The antibody Fv in this study covered a largely helical face of the bacterial phosphocarrier protein HPr. One helix presented a row of arginines, while a second, with its adjoining loop and strand, offered aliphatic side chains flanked by aspartates.

Target sequence: MTIDNQLGMHARAAARIVRLAEKAKGQVFIEKDGISVDAGSVLDILTLNCPMGCTVTVRAAMAEDKDVVESIERLIKNKFGEPE

Starting Fv: VH: QVQLVQSGAEVKKPGASVKVSCKASGYISRHAHIHWVRQAPGQGLEWMGTINLYTGLTNYAQKFQGRVSMTRDTSTSTVYMELSSLRYEDTAVYYCARNELLFDEDDPDTVLLFIAYWGQGTLVTVSS VL: QSVLTQPASVSGSPGQSITISCTGTSSDVGRYDFFSWYQQHPGKAPKLMIYEVSYRASGVSSRFSGSKSGNTASLTISGLQAEDEADYYCFSLFSITGPVFGGGTKLTVL

Folding the sequences together gives this model.
Amino acid sequence: MTIDNQLGMHARAAARIVRLAEKAKGQVFIEKDGISVDAGSVLDILTLNCPMGCTVTVRAAMAEDKDVVESIERLIKNKFGEPE
Amino acid sequence: QVQLVQSGAEVKKPGASVKVSCKASGYISRHAHIHWVRQAPGQGLEWMGTINLYTGLTNYAQKFQGRVSMTRDTSTSTVYMELSSLRYEDTAVYYCARNELLFDEDDPDTVLLFIAYWGQGTLVTVSS
Amino acid sequence: QSVLTQPASVSGSPGQSITISCTGTSSDVGRYDFFSWYQQHPGKAPKLMIYEVSYRASGVSSRFSGSKSGNTASLTISGLQAEDEADYYCFSLFSITGPVFGGGTKLTVL
């Protein structure tokens, strides 16, 4: 997944990711350059430091959470709901 | 409410390791991390690293990479910080601290994130 | 040397106002609002005074206020009292080196 919004994966984007991730039954992760962070933690997401053009992978620990992964992927594809 | 109670003072020789505990009481949110901060005598505050209480994932300051290990025991609500290969300059008070995260009531995308609660500190003295 | 620069000391008389500065860069203070001020009395743990640049922590007197302009954050204490005599640290949760404290400022109330 490529981060395509101008502001990147900033605080407001992190808040939206966390609200989707909290619907999961297990843990959900965001990965960049071999580093995994907790998709349910704003602090972890911001520590990843993902500007526009950054490539990330969204993963779930449990197969039952595939729809949560897909919802986060749609959020990213929609530029976190930002016009640019 | 939230209280952080740390283990007692320690005296160690150079080359040894020290393990400081931090027991959290009260509500522990999904967003909580324990931060470790030290203060050498007469010096300022120095951030060492964090542990995510929910996942156990850690993030260490580059200065301490390879010497610091942070772990948690969820059954006792206790976090541990272990510093190895101790030197005289590691003599300091070691604090654990917990962040708070708030979402604005009128704009849930507005995030307030800050280190709010501190333990009482643990003096670690490294001497011969 | 600290990424965040504070004066080593400031002083004021009871009833006066003082300001403690904390200067960083466009990559930390100028970029992020996850910025806090801590008060520390001798032998005690730090106490949160201001978070997110300008929000007062619960139970902190309205005599304490925070602001930011460009790459400089400021803590202002009005109506100085003897108990305000302490060390004060600024803190940025994000910088190029990660979370970082300023070097600290000793406030003396004369």
């Amino acid at each position: 997944m490529t981060i395509d919004n101008q502001l990147g994966m900033h605080a407001r984007a992190a808040a939206r990711i966390v609200r989707l991730a909290e619907k999961a039954k297990g843990q959900v992760f965001i990965e960049k350059d071999g580093i995994s962070v907790d998709a349910g933690s704003v602090l972890d997401i911001l520590t990843l430091n993902c500007p526009m053009g950054c490539t990330v992978t969204v993963r779930a620990a449990m197969a039952e959470d595939k729809d949560v992964v897909e919802s986060i992927e749609r959020l990213i594809k929609n530029k976190f709901g930002e016009p640019e | 409410q939230v209280q952080l109670v740390q283990s007692g003072a320690e005296v160690k020789k150079p080359g040894a390791s020290v393990k400081v505990s931090c027991k959290a009481s009260g509500y522990i949110s999904r967003h909580a991390h324990i931060h470790w901060v030290r203060q050498a005598p007469g010096q300022g505050l120095e951030w060492m690293g964090t542990i995510n209480l929910y996942t156990g994932l850690t993030n260490y300051a580059q200065k301490f990479q390879g010497r610091v290990s942070m772990t948690r025991d969820t059954s006792t609500s206790t976090v541990y910080m272990e510093l190895s290969s101790l030197r005289y300059e590691d003599t300091a008070v070691y604090y654990c601290a917990r962040n708070e995260l708030l979402f604005d009531e009128d704009d849930p995308d507005t995030v307030l994130l800050f280190i709010a609660y501190w333990g009482q500190g643990t003096l670690v003295t490294v001497s011969s | 040397q600290s990424v965040l620069t504070q004066p080593a000391s400031v002083s004021g008389s009871p009833g006066q106002s003082i300001t403690i500065s904390c200067t960083g860069t466009s990559s930390d203070v100028g970029r992020y609002d996850f910025f806090s001020w801590y008060q520390q009395h001798p032998g005690k743990a730090p106490k949160l005074m201001i978070y997110e640049v300008s929000y007062r922590a619960s139970g902190v007197s309205s005599r304490f206020s925070g602001s930011k302009s460009g790459n400089t954050a400021s803590l202002t204490i009005s109506g100085l009292q003897a108990e305000d005599e302490a060390d004060y640290y600024c803190f940025s949760l994000f910088s190029i080196t990660g979370p970082v404290f300023g070097g600290g400022t000793k406030l003396t109330v004369l």

All structures and changes in binding were computed, and none was measured. HC and LC mark the antibody's heavy and light chains, each numbered sequentially rather than by an antibody scheme; residues without a chain label belong to HPr. Each trial modified the best design so far, called the parent.

Trial 1 combined HC H33S, F103V and D109Q. HC His33 had lain against Leu43 and hydrogen-bonded to Asp44, HC Phe103 had touched Ala15, and HC Asp109 had formed salt bridges with Arg12, Arg16 and Arg19. The prediction was that binding deteriorated sharply. No reliable pose emerged, perhaps because three anchoring points had been altered at once.

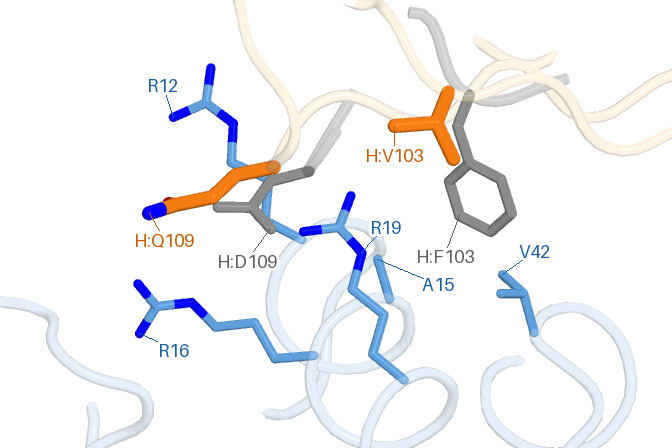
HC D109Q and F103V are shown near Arg12, Ala15, Arg16 and Arg19, with old side chains gray, new ones orange and target residues blue. Here and below, any dashes link polar atoms that lie close in one sampled model; the description keeps to bonds found in a majority of the models.

Trial 2 made the substitution HC L101Q in CDR-H3, where the leucine had rested on Val42. Grafting it onto the parent improved the modelled grip on HPr, and it was carried forward. The glutamine kept that contact and hydrogen-bonded to the backbone of Gly40 and Val42, which a hydrocarbon side chain cannot do. These bonds probably explained the gain, although CDR-H1 also rearranged its contacts.

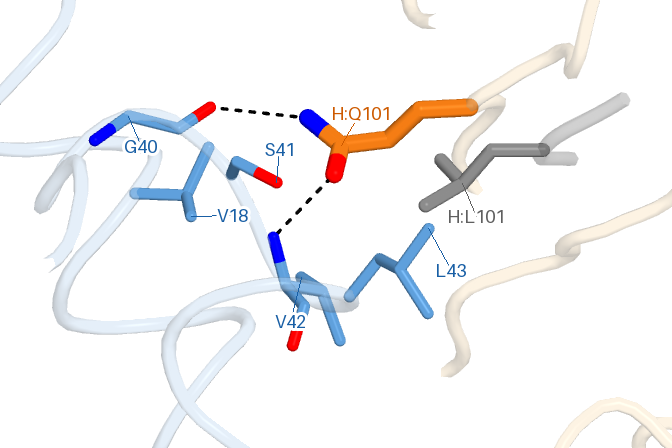
HC L101Q is shown beside Gly40, Ser41 and Val42.

Trial 3 tested HC F103L, replacing a ring that lay against Ala15 and Val18. Predicted binding held about level, and the parent was retained. The leucine reached Arg19 and Glu22 instead, while the backbone of HC Asp104, Asp107 and Thr110 gained hydrogen bonds to Arg19. One set of contacts apparently compensated for the other.

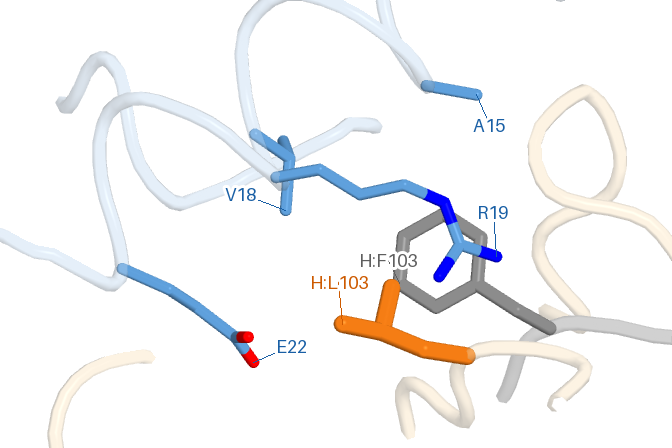
HC F103L is shown with Ala15, Val18, Arg19 and Glu22.

Trial 4 placed LC T97E at a CDR-L3 position with no steady target contact. The variant was predicted to be practically indistinguishable from the parent and was not kept. The glutamate also found no partner, so its charge presumably mattered little.

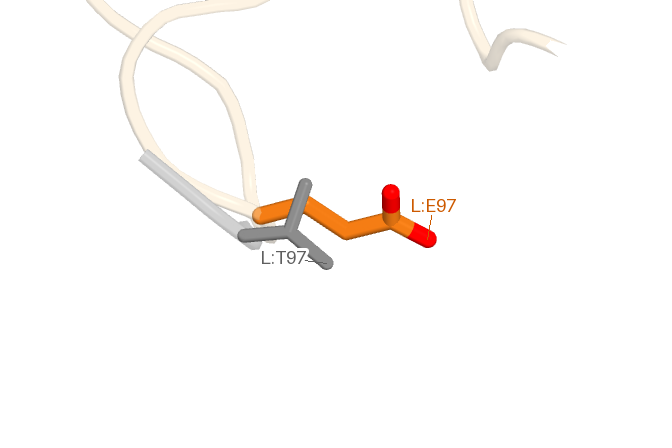
LC T97E is shown with no target residue close enough to draw.

Trial 5 used HC F103G to remove the side chain covering Ala15 and Val18. With this substitution, affinity was expected to decrease, and the parent stood. Glycine made no lasting contact, although HC Val111 now met Ala15. Since leucine had been tolerated, the likely cost was lost packing, perhaps compounded by a more flexible loop.

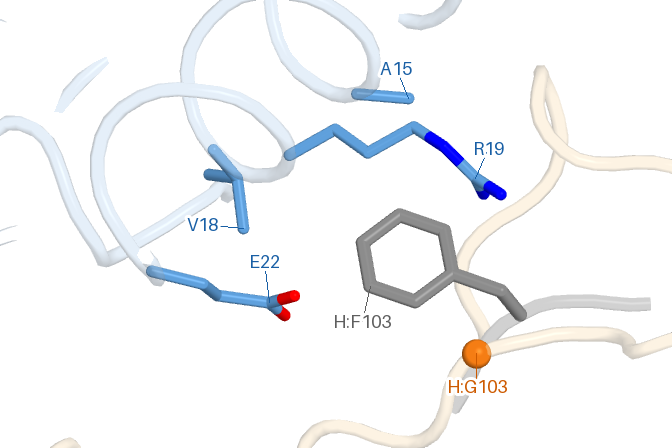
HC F103G is shown opposite Ala15, Val18, Arg19 and Glu22.

Trial 6 joined HC A32T and F103W with LC S95N. Of the old residues, only HC Phe103 had consistently touched HPr, at Ala15 and Val18. Introducing the three increased predicted affinity, and all entered the parent. The tryptophan spanned Ala15, Val18, Arg19 and Glu22 and hydrogen-bonded to the glutamate, while the other two stayed out of contact. The broad indole ring with its NH donor was the likeliest contributor, but it was not tested alone.

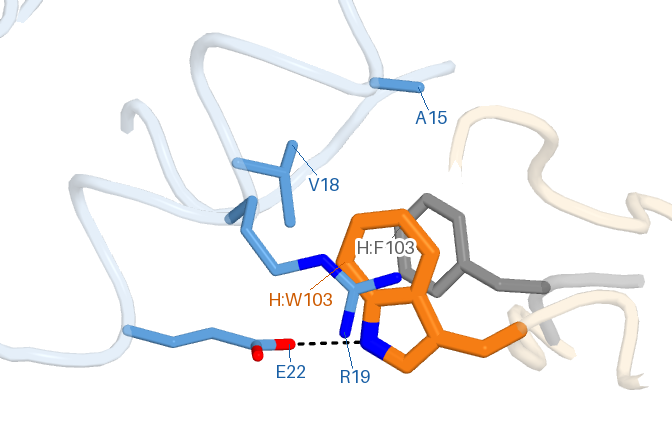
HC F103W is shown with Ala15, Val18, Arg19 and Glu22.

Trial 7 comprised HC Y54L, L57F and D107G with LC F94W. The old HC residues had contacted Gln27, Asp44 and Arg12, respectively, and LC Phe94 had covered Leu43 and Leu46. The computed result was weaker binding, and the set was dropped. HC Phe57 reached Val37, Asp44 and Thr47, but HC Leu54 only grazed Gln27, HC Gly107 gave up the Arg12 salt bridge, and both LC Trp94 and HC Leu113 lacked contact with Leu43. These losses plausibly outweighed the added packing.

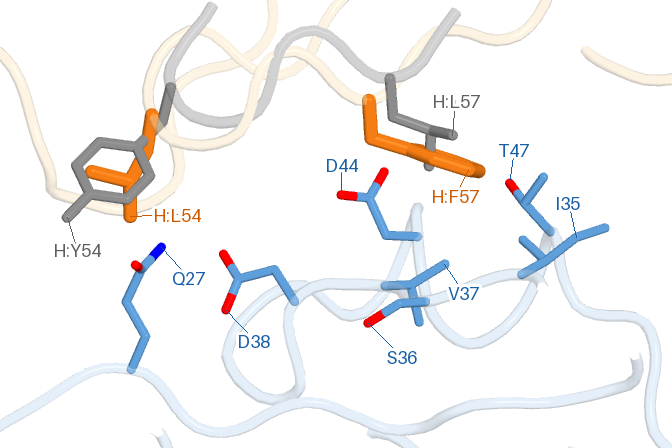
HC L57F and Y54L are shown near Gln27, Val37, Asp44 and Thr47.

Trial 8 made LC L93D, where the leucine had nestled against Leu43. This greatly loosened the predicted grip, and the parent was kept. The aspartate scarcely reached Leu43. A carboxylate is costly to strip of water, and a hydrocarbon neighbour probably offered nothing in return.

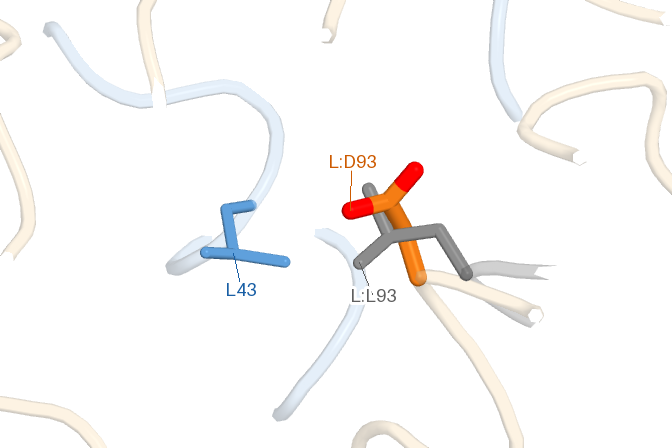
LC L93D is shown beside Leu43.

Trial 9 examined LC R31Y in CDR-L1, where the arginine had brushed Leu7 and His10. Modelled binding worsened markedly, leaving the parent in place. The tyrosine only skimmed His10; elsewhere, HC Asn59 gained contact with Thr47 and HC Leu113 lost Leu43. These modest changes did not readily explain so large an effect.

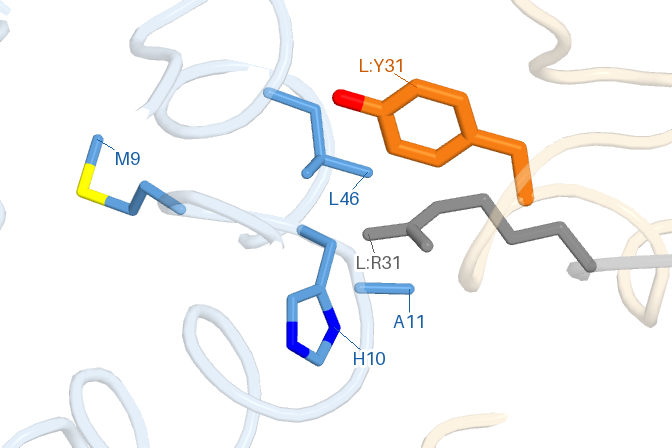
LC R31Y is shown near Met9, His10 and Ala11, with the old binder laid onto the new pose.

Trial 10 combined HC W103L with LC R31Y and T97E. The tryptophan had spanned Ala15 to Glu22, the arginine had grazed Leu7 and His10, and the threonine had no partner. The variant was predicted to bind more loosely than the parent and was set aside. HC Leu103 touched only Val18 and Arg19, and neither new LC residue engaged HPr. Losing the Glu22 hydrogen bond may have contributed, although the decline was milder than with LC R31Y alone.

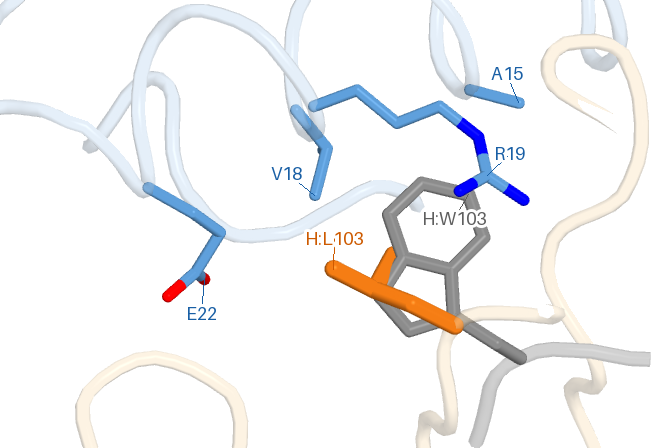
HC W103L is shown with Ala15, Val18, Arg19 and Glu22.

Trial 11 introduced LC G98N at a CDR-L3 glycine without stable target contact. Affinity was expected to fall steeply, so the glycine stayed. The asparagine made no contact either, yet LC Phe94 lost Leu43 and Leu46, and HC Leu113 lost Leu43. Glycine permits tight turns and close packing, so it may have helped position these residues.

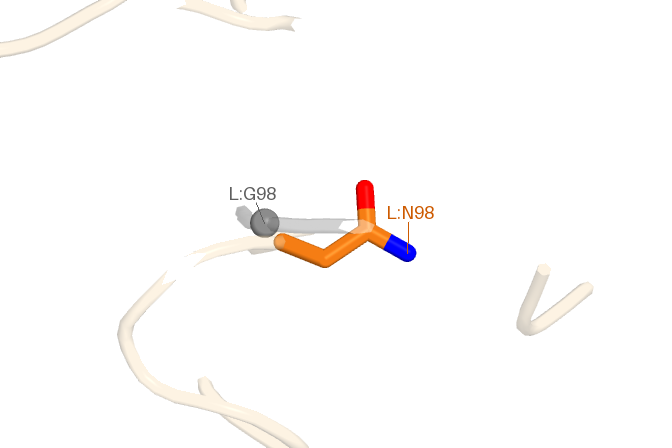
LC G98N is shown with no target residue in drawing range.

Trial 12 brought together HC T55S, HC W103L and LC T97E. HC Thr55 had lightly touched Gln27 and Asp38, HC Trp103 had covered Ala15 to Glu22, and LC Thr97 had made no steady contact. In the calculation, binding deteriorated severely, and the parent remained. The serine grazed Asp44, the leucine kept only Arg19 and Glu22, and the new glutamate stayed unpaired. Reduced helix coverage may have hurt, but it hardly accounted for the size of the loss.

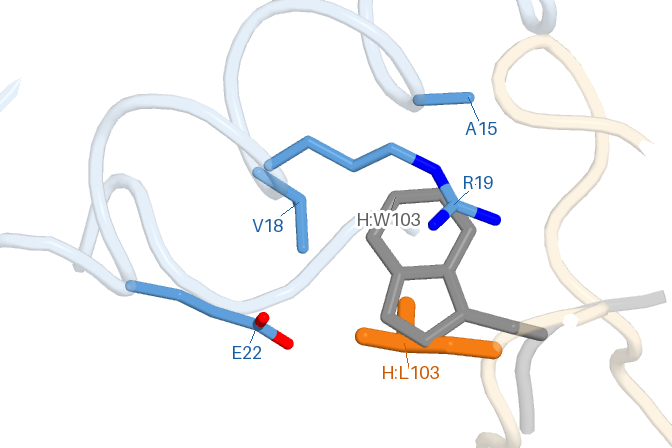
HC W103L is shown facing Ala15, Val18, Arg19 and Glu22.

Trial 13 coupled HC L113D with LC Y55K and T97E. Only HC Leu113 had engaged the target, at Val42 and Leu43. Introducing the set greatly decreased predicted affinity, and it was discarded. The aspartate still lay against Leu43, but neither it nor HC Gln101 packed against Val42. Charge beside this nonpolar patch was a likely cause, as in trial 8, though the LC substitutions could not be excluded.

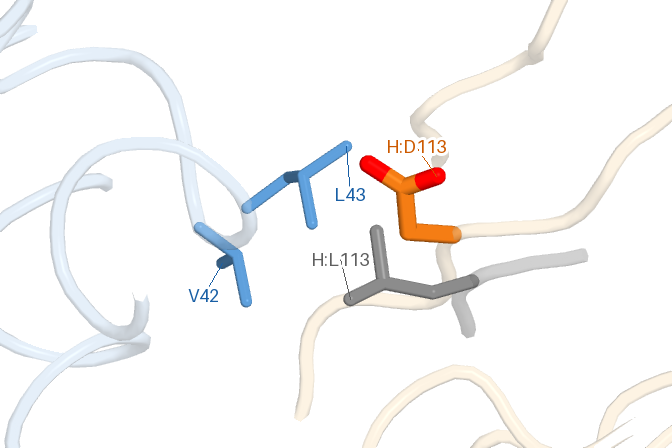
HC L113D is shown beside Val42 and Leu43.

Trial 14 tested HC Y54W, L57N and D109E. The tyrosine had rested on Gln27 and the leucine on Asp44, while the aspartate had lain against Arg12 and Arg16, forming a salt bridge with the latter. Together they loosened the modelled grip considerably, and none was kept. HC Trp54 retained Gln27, HC Asn57 bonded to the Ser36 backbone instead, and HC Glu109 preserved only the salt bridge. Lost packing at the last two positions was a possible explanation.

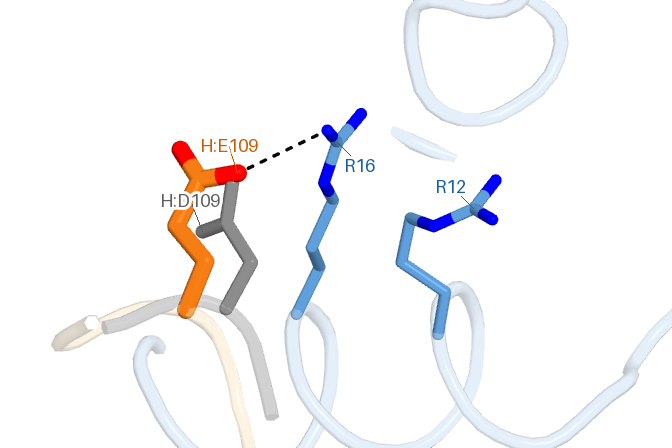
HC D109E is shown with Arg12 and Arg16.

Trial 15 combined HC T55S and W103L with LC R31Y and P99L. The threonine had grazed Gln27 and Asp38, the tryptophan had spanned Ala15 to Glu22, the arginine had brushed Leu7 and His10, and the proline had no steady contact. Predicted binding improved, and this variant became the parent. The pose shifted: LC Tyr31 settled onto Leu7 and His10, HC Leu103 onto Arg19 and Glu22, HC Leu57 onto Thr47 and HC Asn99 onto Leu43. HC Ser55 only skimmed Asp44, as LC Leu99 did Leu43.

Three of these substitutions had already appeared in variants predicted to bind less well. Replacing the rigid proline may have let the Fv reseat in a way that suited them, but LC P99L was not isolated, so the gain belonged to the combination.

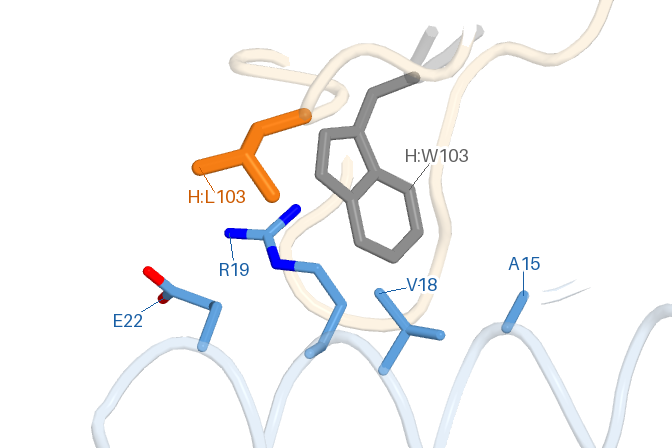
HC W103L is shown alongside Ala15, Val18, Arg19 and Glu22.

Trial 16 made HC L57F, L103Y and P108V. HC Leu57 had contacted Asp44 and Thr47, HC Leu103 had contacted Arg19 and Glu22, and the HC Pro108 backbone had bonded to Arg19. The variant was predicted to be far looser than the parent and was dropped. The tyrosine added Val18 and the valine kept the backbone bond, but the phenylalanine merely brushed Ser36. That retreat probably contributed, along with lost contacts between HC Thr110 and Arg19 and between LC Leu93 and Leu43.

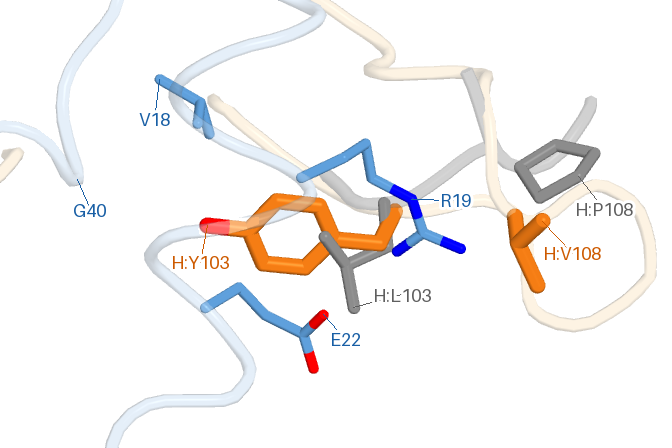
HC L103Y and P108V are shown near Val18, Arg19 and Glu22.

Trial 17 joined HC H35M, Q101Y and L103E with LC F34Y. The histidine had grazed Leu43, the glutamine had bonded to Gly40 and Val42, the leucine had met Arg19 and Glu22, and the phenylalanine had touched Ala11. Affinity was expected to decrease sharply, and the parent stood. In a shifted pose, LC Tyr34 added Leu46, but HC Met35 and Glu103 had no steady contact, and HC Tyr101 lay on Val42 without the backbone bonds. Their loss, and possibly repulsion between HC Glu103 and Glu22, offered a plausible explanation.

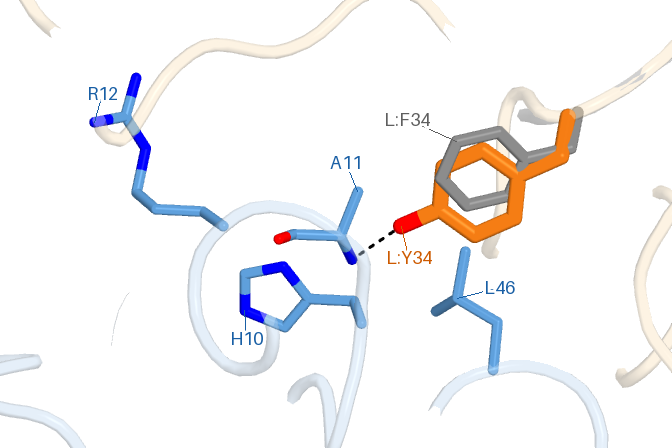
LC F34Y is shown near Ala11 and Leu46, with the old binder laid onto the new pose.

The best design came from trial 15 and carried HC A32T, T55S, L101Q and F103L with LC R31Y, S95N and P99L. It was predicted to bind far better than the starting Fv, through a confidently modelled interface.

Final Fv: VH: QVQLVQSGAEVKKPGASVKVSCKASGYISRHTHIHWVRQAPGQGLEWMGTINLYSGLTNYAQKFQGRVSMTRDTSTSTVYMELSSLRYEDTAVYYCARNEQLLDEDDPDTVLLFIAYWGQGTLVTVSS VL: QSVLTQPASVSGSPGQSITISCTGTSSDVGYYDFFSWYQQHPGKAPKLMIYEVSYRASGVSSRFSGSKSGNTASLTISGLQAEDEADYYCFSLFNITGLVFGGGTKLTVL

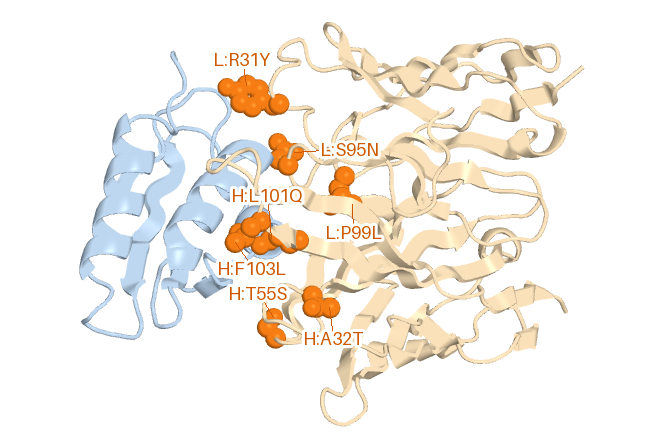
The final complex is shown with HPr pale blue, the Fv pale orange and side chains that differ from the start as orange spheres.

Overall, the predictions favored a nonpolar centre, with LC Leu93 and HC Leu113 covering Val42, Leu43 and Leu46, bordered by well-placed polar groups. HC Gln101, the only substitution to help on its own, bonded to the backbone of Gly40 and Val42, while HC His33 and Asn52 bonded to Asp44. Along the arginine-bearing helix, the models favored a substantial hydrophobic side chain at HC position 103 and a CDR-H3 backbone gathered around Arg19. At the edges of the final pose, LC Tyr31 and Phe94 covered Leu7 and His10, HC Leu57 met Asp44 and Thr47, and salt bridges joined HC Arg30 to Asp38 and LC Asp33 to Arg12.

The predictions disfavored carboxylates beside Leu43, glycine at HC position 103 and asparagine in place of LC Gly98. Every combination that replaced HC Leu57 also fared worse. Tyrosine at LC position 31 was favored only in a combination that shifted the pose, so its value appeared to depend on how the whole Fv sat on HPr.